# Antibody Fv variants against an Oenococcus oeni helix-turn-helix protein

The target is a helix-turn-helix domain-containing protein from Oenococcus oeni.

Target sequence: MENKPNIAKNIREIRIKEDLTQEKLAELSGLSINFVSRLERSNNQNVSINKLEAIASALKVDIWRLLKSNDSEINKKEFPLHTKILFDKLSEFDPERSDRISKTILSLLEELELKQK

Starting Fv, numbered sequentially along each chain: VH: QVQLKESGPGLVAPSQSLSITCTVSGFPVAEYDFNWVRQPPEKGLEWLGMIFADDSTSYNSALKSRLSITKDNSKSQVFLKMNSLQTDDTARYYCAMADDNFTIGYWGQGTLVTVSA VL: NIMMTQSPSSLAVSAGEKVTMSCKSSQSLLDSDSNKNYLAWYQQKPGQSPKLLIYWGSTRESGVPDRFTGSGSGTDFTLTINSVQTEDLAVYYCHQDEDGTTFGGGTKLEIK

Structure prediction before any mutation:
């Protein structure tokens, strides 16, 4: 399947990376453990923005991290040329190094965004 | 087909601990949620607690201080431990598995535990 | 904790009659995202383990006869047996799993 986001997979991967249980994620997000467990194991991607924002806040990520299509088939034809080049270069690193570099770039962008506001 | 079989001590003295093992066949224990439910003689069903696929737990708040639910994925077993038994803890204890719709759909036959001096 | 209240606690009917029993929760069981009520009905015949009849408020489990109907939403739910059979002698429990898990006190159905 093409560029469809997998919210369940994204939440699970980030939660495990942060060494959190579903119980702790539920506590931090103010959602029931039943809901968190069902969300991570279902194909239902119809989740309210409020609940996704609560989960993103609990995981300390932006909501787009939950909505990202995270496979090699990201459709890059809709991005400007240099955006595509940047993505290709970041993909050349091993996953752990790529993530560290990407976090640094995102921190820079956050500083630029705050300065504009 | 899913089969659940509870194995417990039968008779327990007051103030002692209860340990019950649920042996699961037909489905991987690591992928499903398991519940413990008890039923005193001639009375209704009382949920004790559950263990989620990721080992997170949720307990009946009235009993939480006395309960521990664990599992061993490699042995396909789920365990209930209950401390400080009294005579009103006499009941049939059931192991139950949630199905793919996240609803309890499979029940063991239950094991009778009698708490008597 | 979500409290579940079933009524009546018992009833007796003749075979072929229609039976209605109520389950009320202290909080809504409707998940607005999935549009599902996390409410189930269980049948427990004498000497047997509980058996799932209805899940998500109104969906019949596979193999459950059409005479069993679940209805309602939110906090008020009903199990209806349109034409009671003698094998329907049981205690019926409602059950929520929206937040934790809670069973109702049960409704005992007897056949006159």
């Amino acid at each position: 399947m093409e560029n469809k986001p997998n919210i369940a997979k994204n939440i699970r991967e980030i939660r495990i990376k942060e060494d959190l249980t579903q119980e702790k994620l539920a506590e931090l997000s103010g959602l029931s453990i039943n809901f968190v467990s069902r969300l991570e194991r279902s194909n239902n991607q119809n989740v309210s923005i409020n609940k996704l924002e609560a989960i993103a806040s609990a995981l300390k990520v932006d909501i787009w991290r939950l909505l990202k299509s995270n496979d090699s088939e990201i459709n890059k034809k809709e991005f400007p040329l240099h955006t595509k080049i940047l993505f290709d270069k970041l993909s050349e690193f091993d996953p752990e190094r790529s993530d560290r570099i990407s976090k640094t770039i995102l921190s820079l962008l956050e500083e630029l965004e705050l300065k504009q506001k | 087909q899913v089969q659940l079989k509870e194995s417990g001590p039968g008779l327990v003295a007051p103030s002692q601990s209860l340990s019950i093992t649920c042996t699961v066949s037909g489905f991987p224990v690591a992928e499903y949620d398991f519940n413990w439910v008890r039923q005193p003689p001639e009375k209704g069903l009382e949920w004790l607690g559950m263990i989620f696929a990721d080992d997170s737990t949720s307990y009946n708040s009235a009993l939480k201080s006395r309960l521990s639910i664990t599992k061993d994925n490699s042995k396909s077993q789920v365990f209930l431990k209950m401390n400080s038994l009294q005579t009103d803890d006499t009941a049939r204890y059931y192991c139950a598995m949630a199905d793919d719709n996240f609803t309890i759909g499979y029940w063991g036959q239950g094991t009778l535990v009698t708490v008597s001096a | 904790n979500i409290m579940m209240t079933q009524s009546p606690s018992s009833l007796a009917v003749s075979a072929g009659e229609k039976v209605t029993m109520s389950c009320k929760s202290s909080q809504s069981l409707l998940d607005s995202d999935s549009n599902k009520n996390y409410l189930a009905w269980y049948q427990q015949k004498p000497g047997q383990s509980p058996k799932l009849l209805i899940y998500w408020g109104s969906t019949r489990e596979s193999g459950v006869p059409d005479r069993f109907t679940g209805s309602g939403s939110g906090t008020d739910f009903t199990l209806t047996i349109n034409s009671v059979q003698t094998e329907d002698l049981a205690v019926y429990y409602c059950h929520q799993d929206e937040d934790g898990t809670t069973f109702g006190g049960g409704t005992k159905l007897e056949i006159k």

All structures and binding effects described here are predicted by computation, not measured in a laboratory.

## The heavy-chain loops and CDR-L3

Trial 1 puts asparagine in place of heavy-chain Asp33 and proline in place of heavy-chain Asp54, and ranks worse than the starting design. Asp33, in CDR-H1, forms a salt bridge with target Arg41. Asp54, in CDR-H2, pairs with target Arg15 and both packs against target Gln22 and hydrogen-bonds to its backbone. The variant has no reliable pose, but losing negative charge opposite these arginines is a plausible cause.

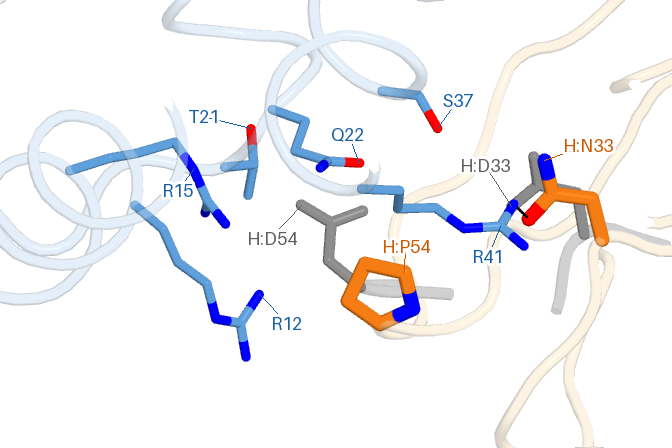
Asparagine in place of heavy-chain Asp33 and proline in place of Asp54, near target Arg15, Gln22 and Arg41, with old side chains gray, new ones orange and target residues blue. These views use one predicted model apiece and draw its polar contacts as dashes; the text follows the consensus of the predictions, so the two can differ.

Trial 2 combines glycine in place of heavy-chain Asp54, glycine in place of light-chain Asp97 and proline in place of light-chain Gly100. Predicted binding is far weaker. In the starting design, the CDR-L3 backbone hydrogen-bonds to target Asn34 at both light-chain positions, and to target Arg38 at position 97. Proline lacks a backbone NH and glycine has no charge to offer Arg15, although the uncertain pose leaves these explanations tentative.

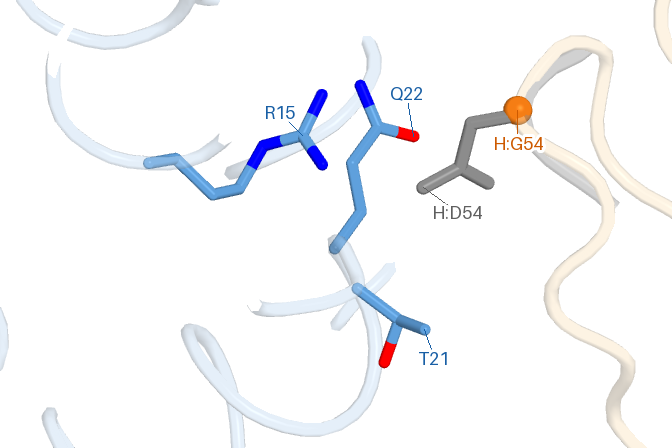
Glycine in place of heavy-chain Asp54, overlaid on the earlier pose near target Arg15, Thr21 and Gln22.

Trial 3, with glutamine in place of heavy-chain Glu31, serine in place of heavy-chain Asp33 and lysine in place of heavy-chain Ser56, scores far below the start. Glu31 only grazes target Arg41, whereas Ser56 hydrogen-bonds to the backbone of target Gln22 and Glu23. No pose is dependable. Removing acids near Arg41 and lengthening a small, closely fitted side chain could both contribute.

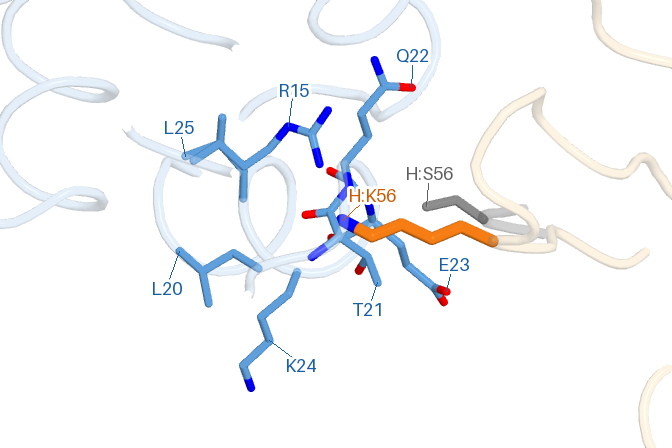
Lysine in place of heavy-chain Ser56, overlaid on the earlier pose near target Gln22 and Glu23.

In trial 4, phenylalanine in place of heavy-chain Asp33 and lysine in place of heavy-chain Thr57 are together computed to be unfavorable. The ring packs against target Arg41 but cannot supply the salt bridge, and heavy-chain Phe102 shifts its contact from Arg41 to target Asn34 and Ser37. Lys57 gains a hydrogen bond from its backbone to target Glu23, which apparently does not compensate.

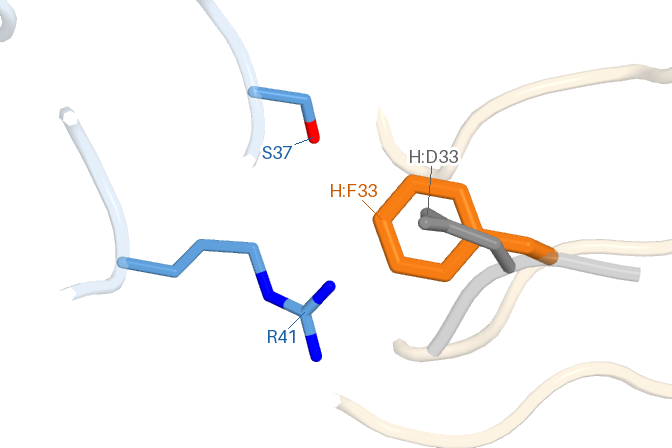
Phenylalanine in place of heavy-chain Asp33, with target Ser37 and Arg41.

Trial 5 introduces serine in place of heavy-chain Asp33, arginine in place of heavy-chain Ser58 and asparagine in place of light-chain Asp99, and ranks far worse. Originally, Ser58 brushes target Ile33 and Asp99 rests against target Ser32. The variant cannot be placed with confidence, but every edit makes the binder more positive, which may suit this arginine-rich surface poorly. The starting design remains the running best.

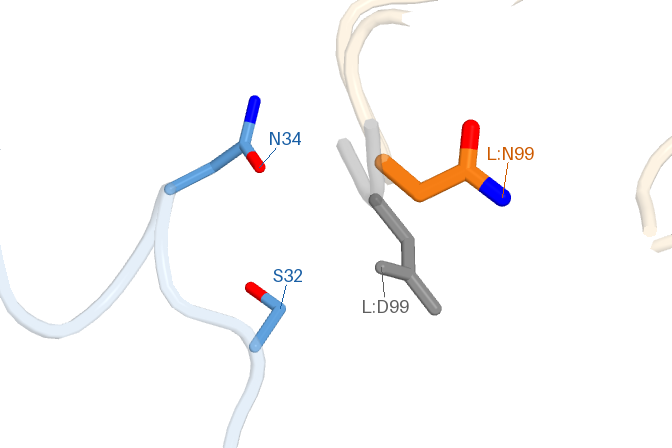
Asparagine in place of light-chain Asp99, overlaid on the earlier pose near target Ser32 and Asn34.

## The light-chain loops around target Phe35, Arg38 and Lys51

Trial 6 places glutamate in place of light-chain Asp31 and tyrosine in place of light-chain Glu98, and the modelled interaction gets stronger. Glu31, in CDR-L1, keeps the salt bridge with target Lys51 and also packs against target Phe35, presumably helped by its extra methylene. Tyr98 retains the backbone hydrogen bond to target Ser32 but gives up a salt bridge with target Arg38, so that pairing appears dispensable here. Both edits enter the running best, with their separate effects unknown.

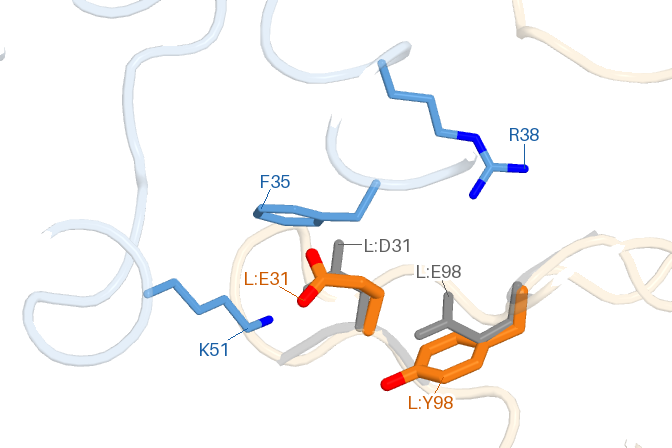
Glutamate in place of light-chain Asp31 and tyrosine in place of Glu98, with target Phe35, Arg38 and Lys51.

Trial 7, with serine in place of light-chain Asp33 and arginine in place of light-chain Tyr98, scores below the new running best. Asp33 pairs with target Lys51, packs against target Val47 and hydrogen-bonds to the backbone of target Ser48. Serine loses these contacts, instead touching target Phe35 and bonding to the backbone of target Asn46. Arg98 brings a positive charge close to Lys51, so attraction there probably gives way to repulsion.

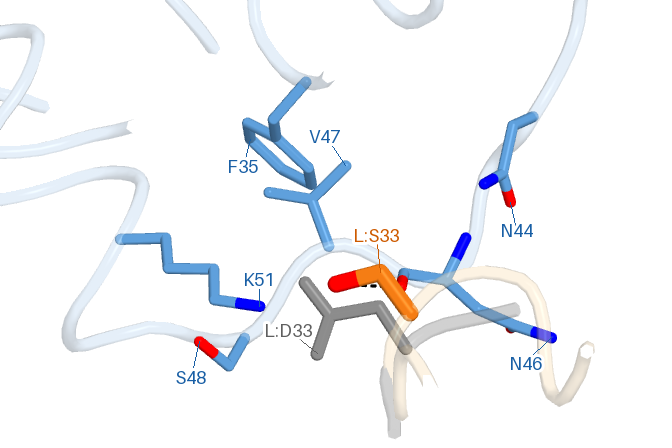
Serine in place of light-chain Asp33, with target Phe35, Asn46, Val47, Ser48 and Lys51.

## Heavy-chain and light-chain contacts from target Ser32 to Arg41

For trial 8, glycine in place of heavy-chain Asp33 and glutamate in place of light-chain Asp99 give weaker predicted binding. Glycine loses the salt bridge with target Arg41 and makes no lasting contact. Glu99 merely skims target Ser32 and Asn34, where the shorter aspartate packed against Ser32. Either loss could explain the result.

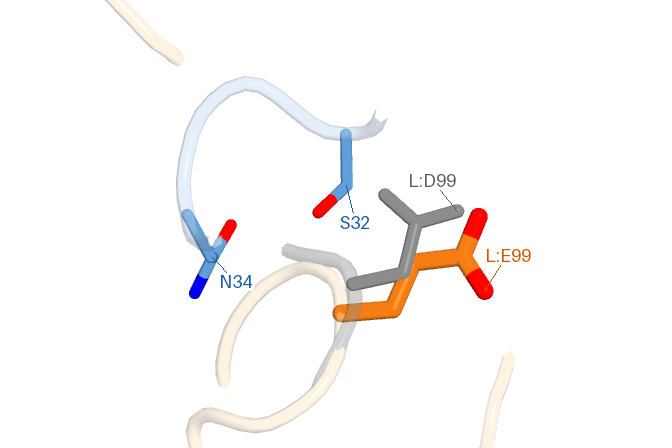
Glutamate in place of light-chain Asp99, with target Ser32 and Asn34.

Trial 9 uses valine in place of light-chain Tyr38 and asparagine in place of light-chain Tyr98, and is computed to be strongly unfavorable. In the running best, Tyr38 lies against target Arg38, and an aromatic ring is a good partner for arginine's flat, charged end. Valine probably cannot replace that surface, though the unresolved pose and the accompanying edit prevent a firm assignment.

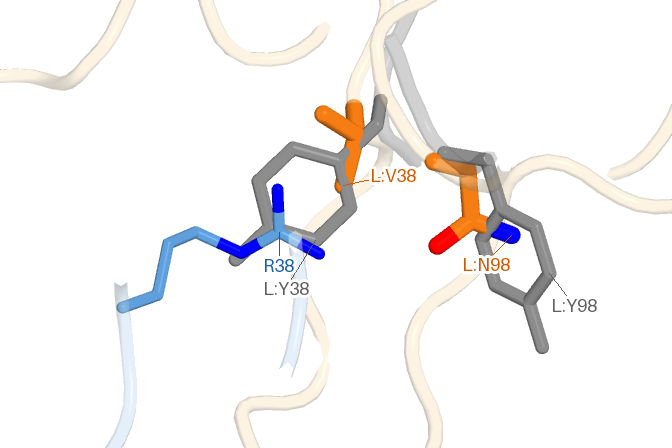
Valine in place of light-chain Tyr38 and asparagine in place of Tyr98, with target Arg38.

Trial 10, carrying leucine in place of heavy-chain Asp33 and glycine in place of heavy-chain Phe52, ranks worse. Neither new residue holds a contact with the target. The Arg41 salt bridge disappears, as does the packing of Phe52 against target Ile33 and Ser37. Heavy-chain Asp54 also loses its bond to the target Gln22 backbone, suggesting that the ring may help position CDR-H2.

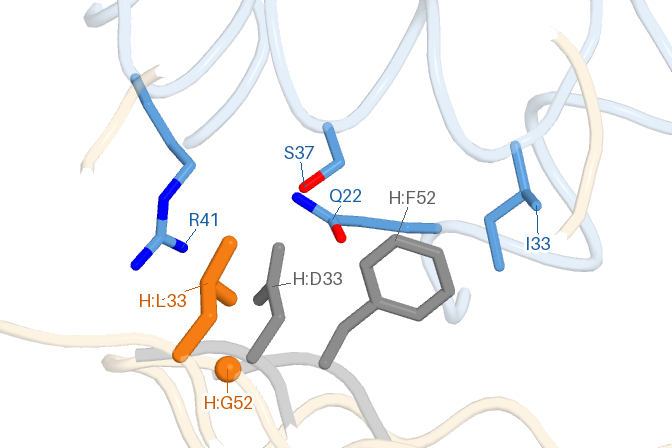
Leucine in place of heavy-chain Asp33 and glycine in place of Phe52, with target Gln22, Ile33, Ser37 and Arg41.

Trial 11 brings lysine in place of heavy-chain Thr57, asparagine in place of light-chain Asp97 and serine in place of light-chain Gly100. Predicted binding is stronger, and all three edits are carried forward. The Lys57 backbone again bonds to target Glu23, this time with heavy-chain Asp33 present. Asn97 and Ser100 preserve the backbone bonds to target Asn34, and Asn97 keeps the one to target Arg38.

The salt bridge that Asp97 makes with Arg38 in the preceding running best is lost, but light-chain Glu31 switches from target Lys51 to Arg38. The light-chain Tyr98 backbone also bonds to Arg38, and light-chain Asp33 gains packing on target Phe35. The benefit may come from this rearrangement as a whole.

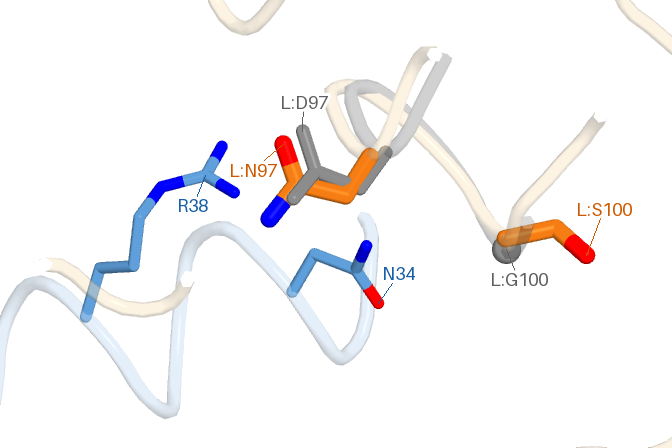
Asparagine in place of light-chain Asp97 and serine in place of Gly100, with target Asn34 and Arg38.

With asparagine in place of heavy-chain Tyr32 and asparagine in place of light-chain Thr101, trial 12 scores above the running best and replaces it. Heavy-chain position 32 has no persistent target contact before or after, and Asn101 only just reaches target Asn34. These contacts do not explain the gain.

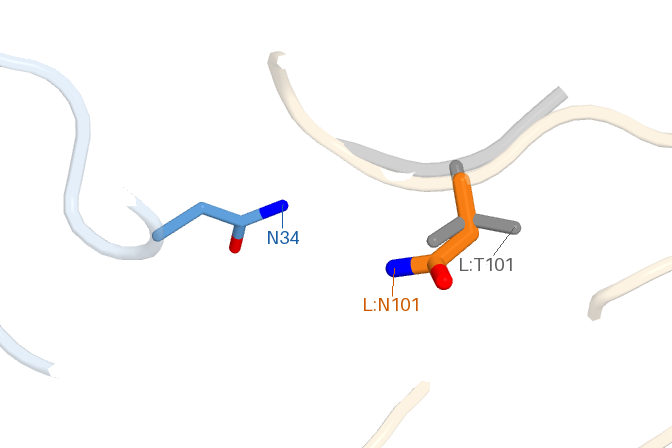
Asparagine in place of light-chain Thr101, with target Asn34.

## CDR-H3, CDR-L1 and CDR-H2

Trial 13 combines aspartate in place of heavy-chain Phe102, isoleucine in place of light-chain Glu31 and serine in place of light-chain Asp33. The modelled interaction gets much weaker. Phe102, in CDR-H3, packs against target Arg38 and Arg41, while the light-chain acids pair with Arg38 and Lys51. No trustworthy pose emerges, but a new acid near the arginines seemingly cannot offset the combined loss of the ring and those charges.

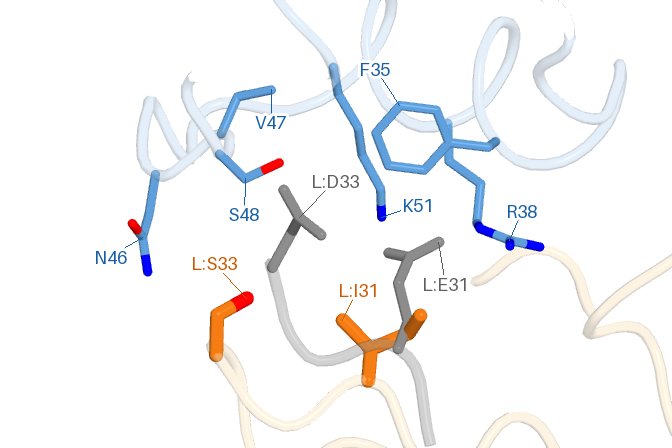
Isoleucine in place of light-chain Glu31 and serine in place of Asp33, overlaid on the earlier pose near target Phe35, Arg38, Ser48 and Lys51.

In trial 14, proline in place of heavy-chain Phe52 and asparagine in place of heavy-chain Asp54 rank far worse. Proline loses the packing on target Ile33 and Ser37, and Asn54 contacts target Arg12 and Arg41 instead of Arg15 and Gln22. Heavy-chain Asp55 takes over those former partners and also pairs with Arg12, but heavy-chain Ser56 and Lys57 lose target Glu23. CDR-H2 appears to slip out of register, and the new salt bridges do not make up for it.

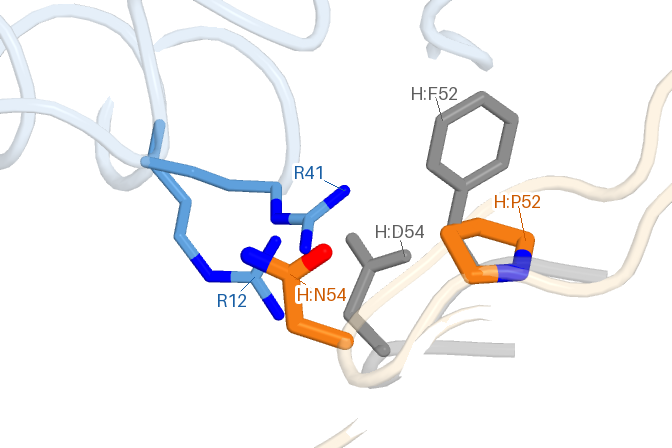
Asparagine in place of heavy-chain Asp54 and proline in place of Phe52, with the old binder overlaid on the new pose near target Arg12 and Arg41.

## The assembled interface

The best design overall comes from trial 12. It ranks far better than the start and has a confidently predicted interface. Its edits yield heavy-chain Asn32 and Lys57, and light-chain Glu31, Asn97, Tyr98, Ser100 and Asn101.

Final sequence: VH: QVQLKESGPGLVAPSQSLSITCTVSGFPVAENDFNWVRQPPEKGLEWLGMIFADDSKSYNSALKSRLSITKDNSKSQVFLKMNSLQTDDTARYYCAMADDNFTIGYWGQGTLVTVSA VL: NIMMTQSPSSLAVSAGEKVTMSCKSSQSLLESDSNKNYLAWYQQKPGQSPKLLIYWGSTRESGVPDRFTGSGSGTDFTLTINSVQTEDLAVYYCHQNYDSNTFGGGTKLEIK

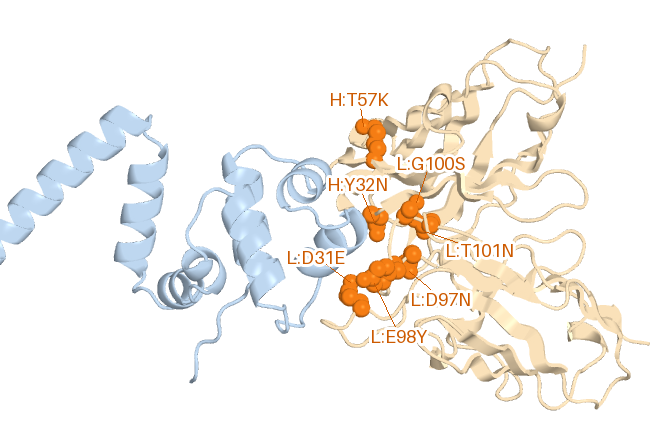
The final complex, with the target pale blue, the binder pale orange and side chains that differ from the start as orange spheres.

Because every trial changes several residues, preferences at single positions are inferences. The predictions favor acids facing the target's positive charges: heavy-chain Asp33 at Arg41, heavy-chain Asp54 at Arg15, light-chain Glu31 at Arg38 and light-chain Asp33 at Lys51. They also favor aromatic packing, with heavy-chain Phe52 on target Ile33 and Ser37, heavy-chain Phe102 on target Arg38 and Arg41, and light-chain Tyr38 on target Arg38.

Hydrogen bonds involving backbone atoms complete the modelled interface. Small, polar heavy-chain Ser56 and the Lys57 backbone hold the target's Gln22–Glu23 segment. The CDR-L3 backbone holds target Asn34 and Arg38, accepting neutral side chains at light-chain positions 97, 98 and 100, while the short Asp99 rests on target Ser32.

The predictions argue against removing the four paired acids, replacing the three packing rings with smaller residues, adding positive charge near target Lys51, or putting proline at contact positions in CDR-H2 and CDR-L3.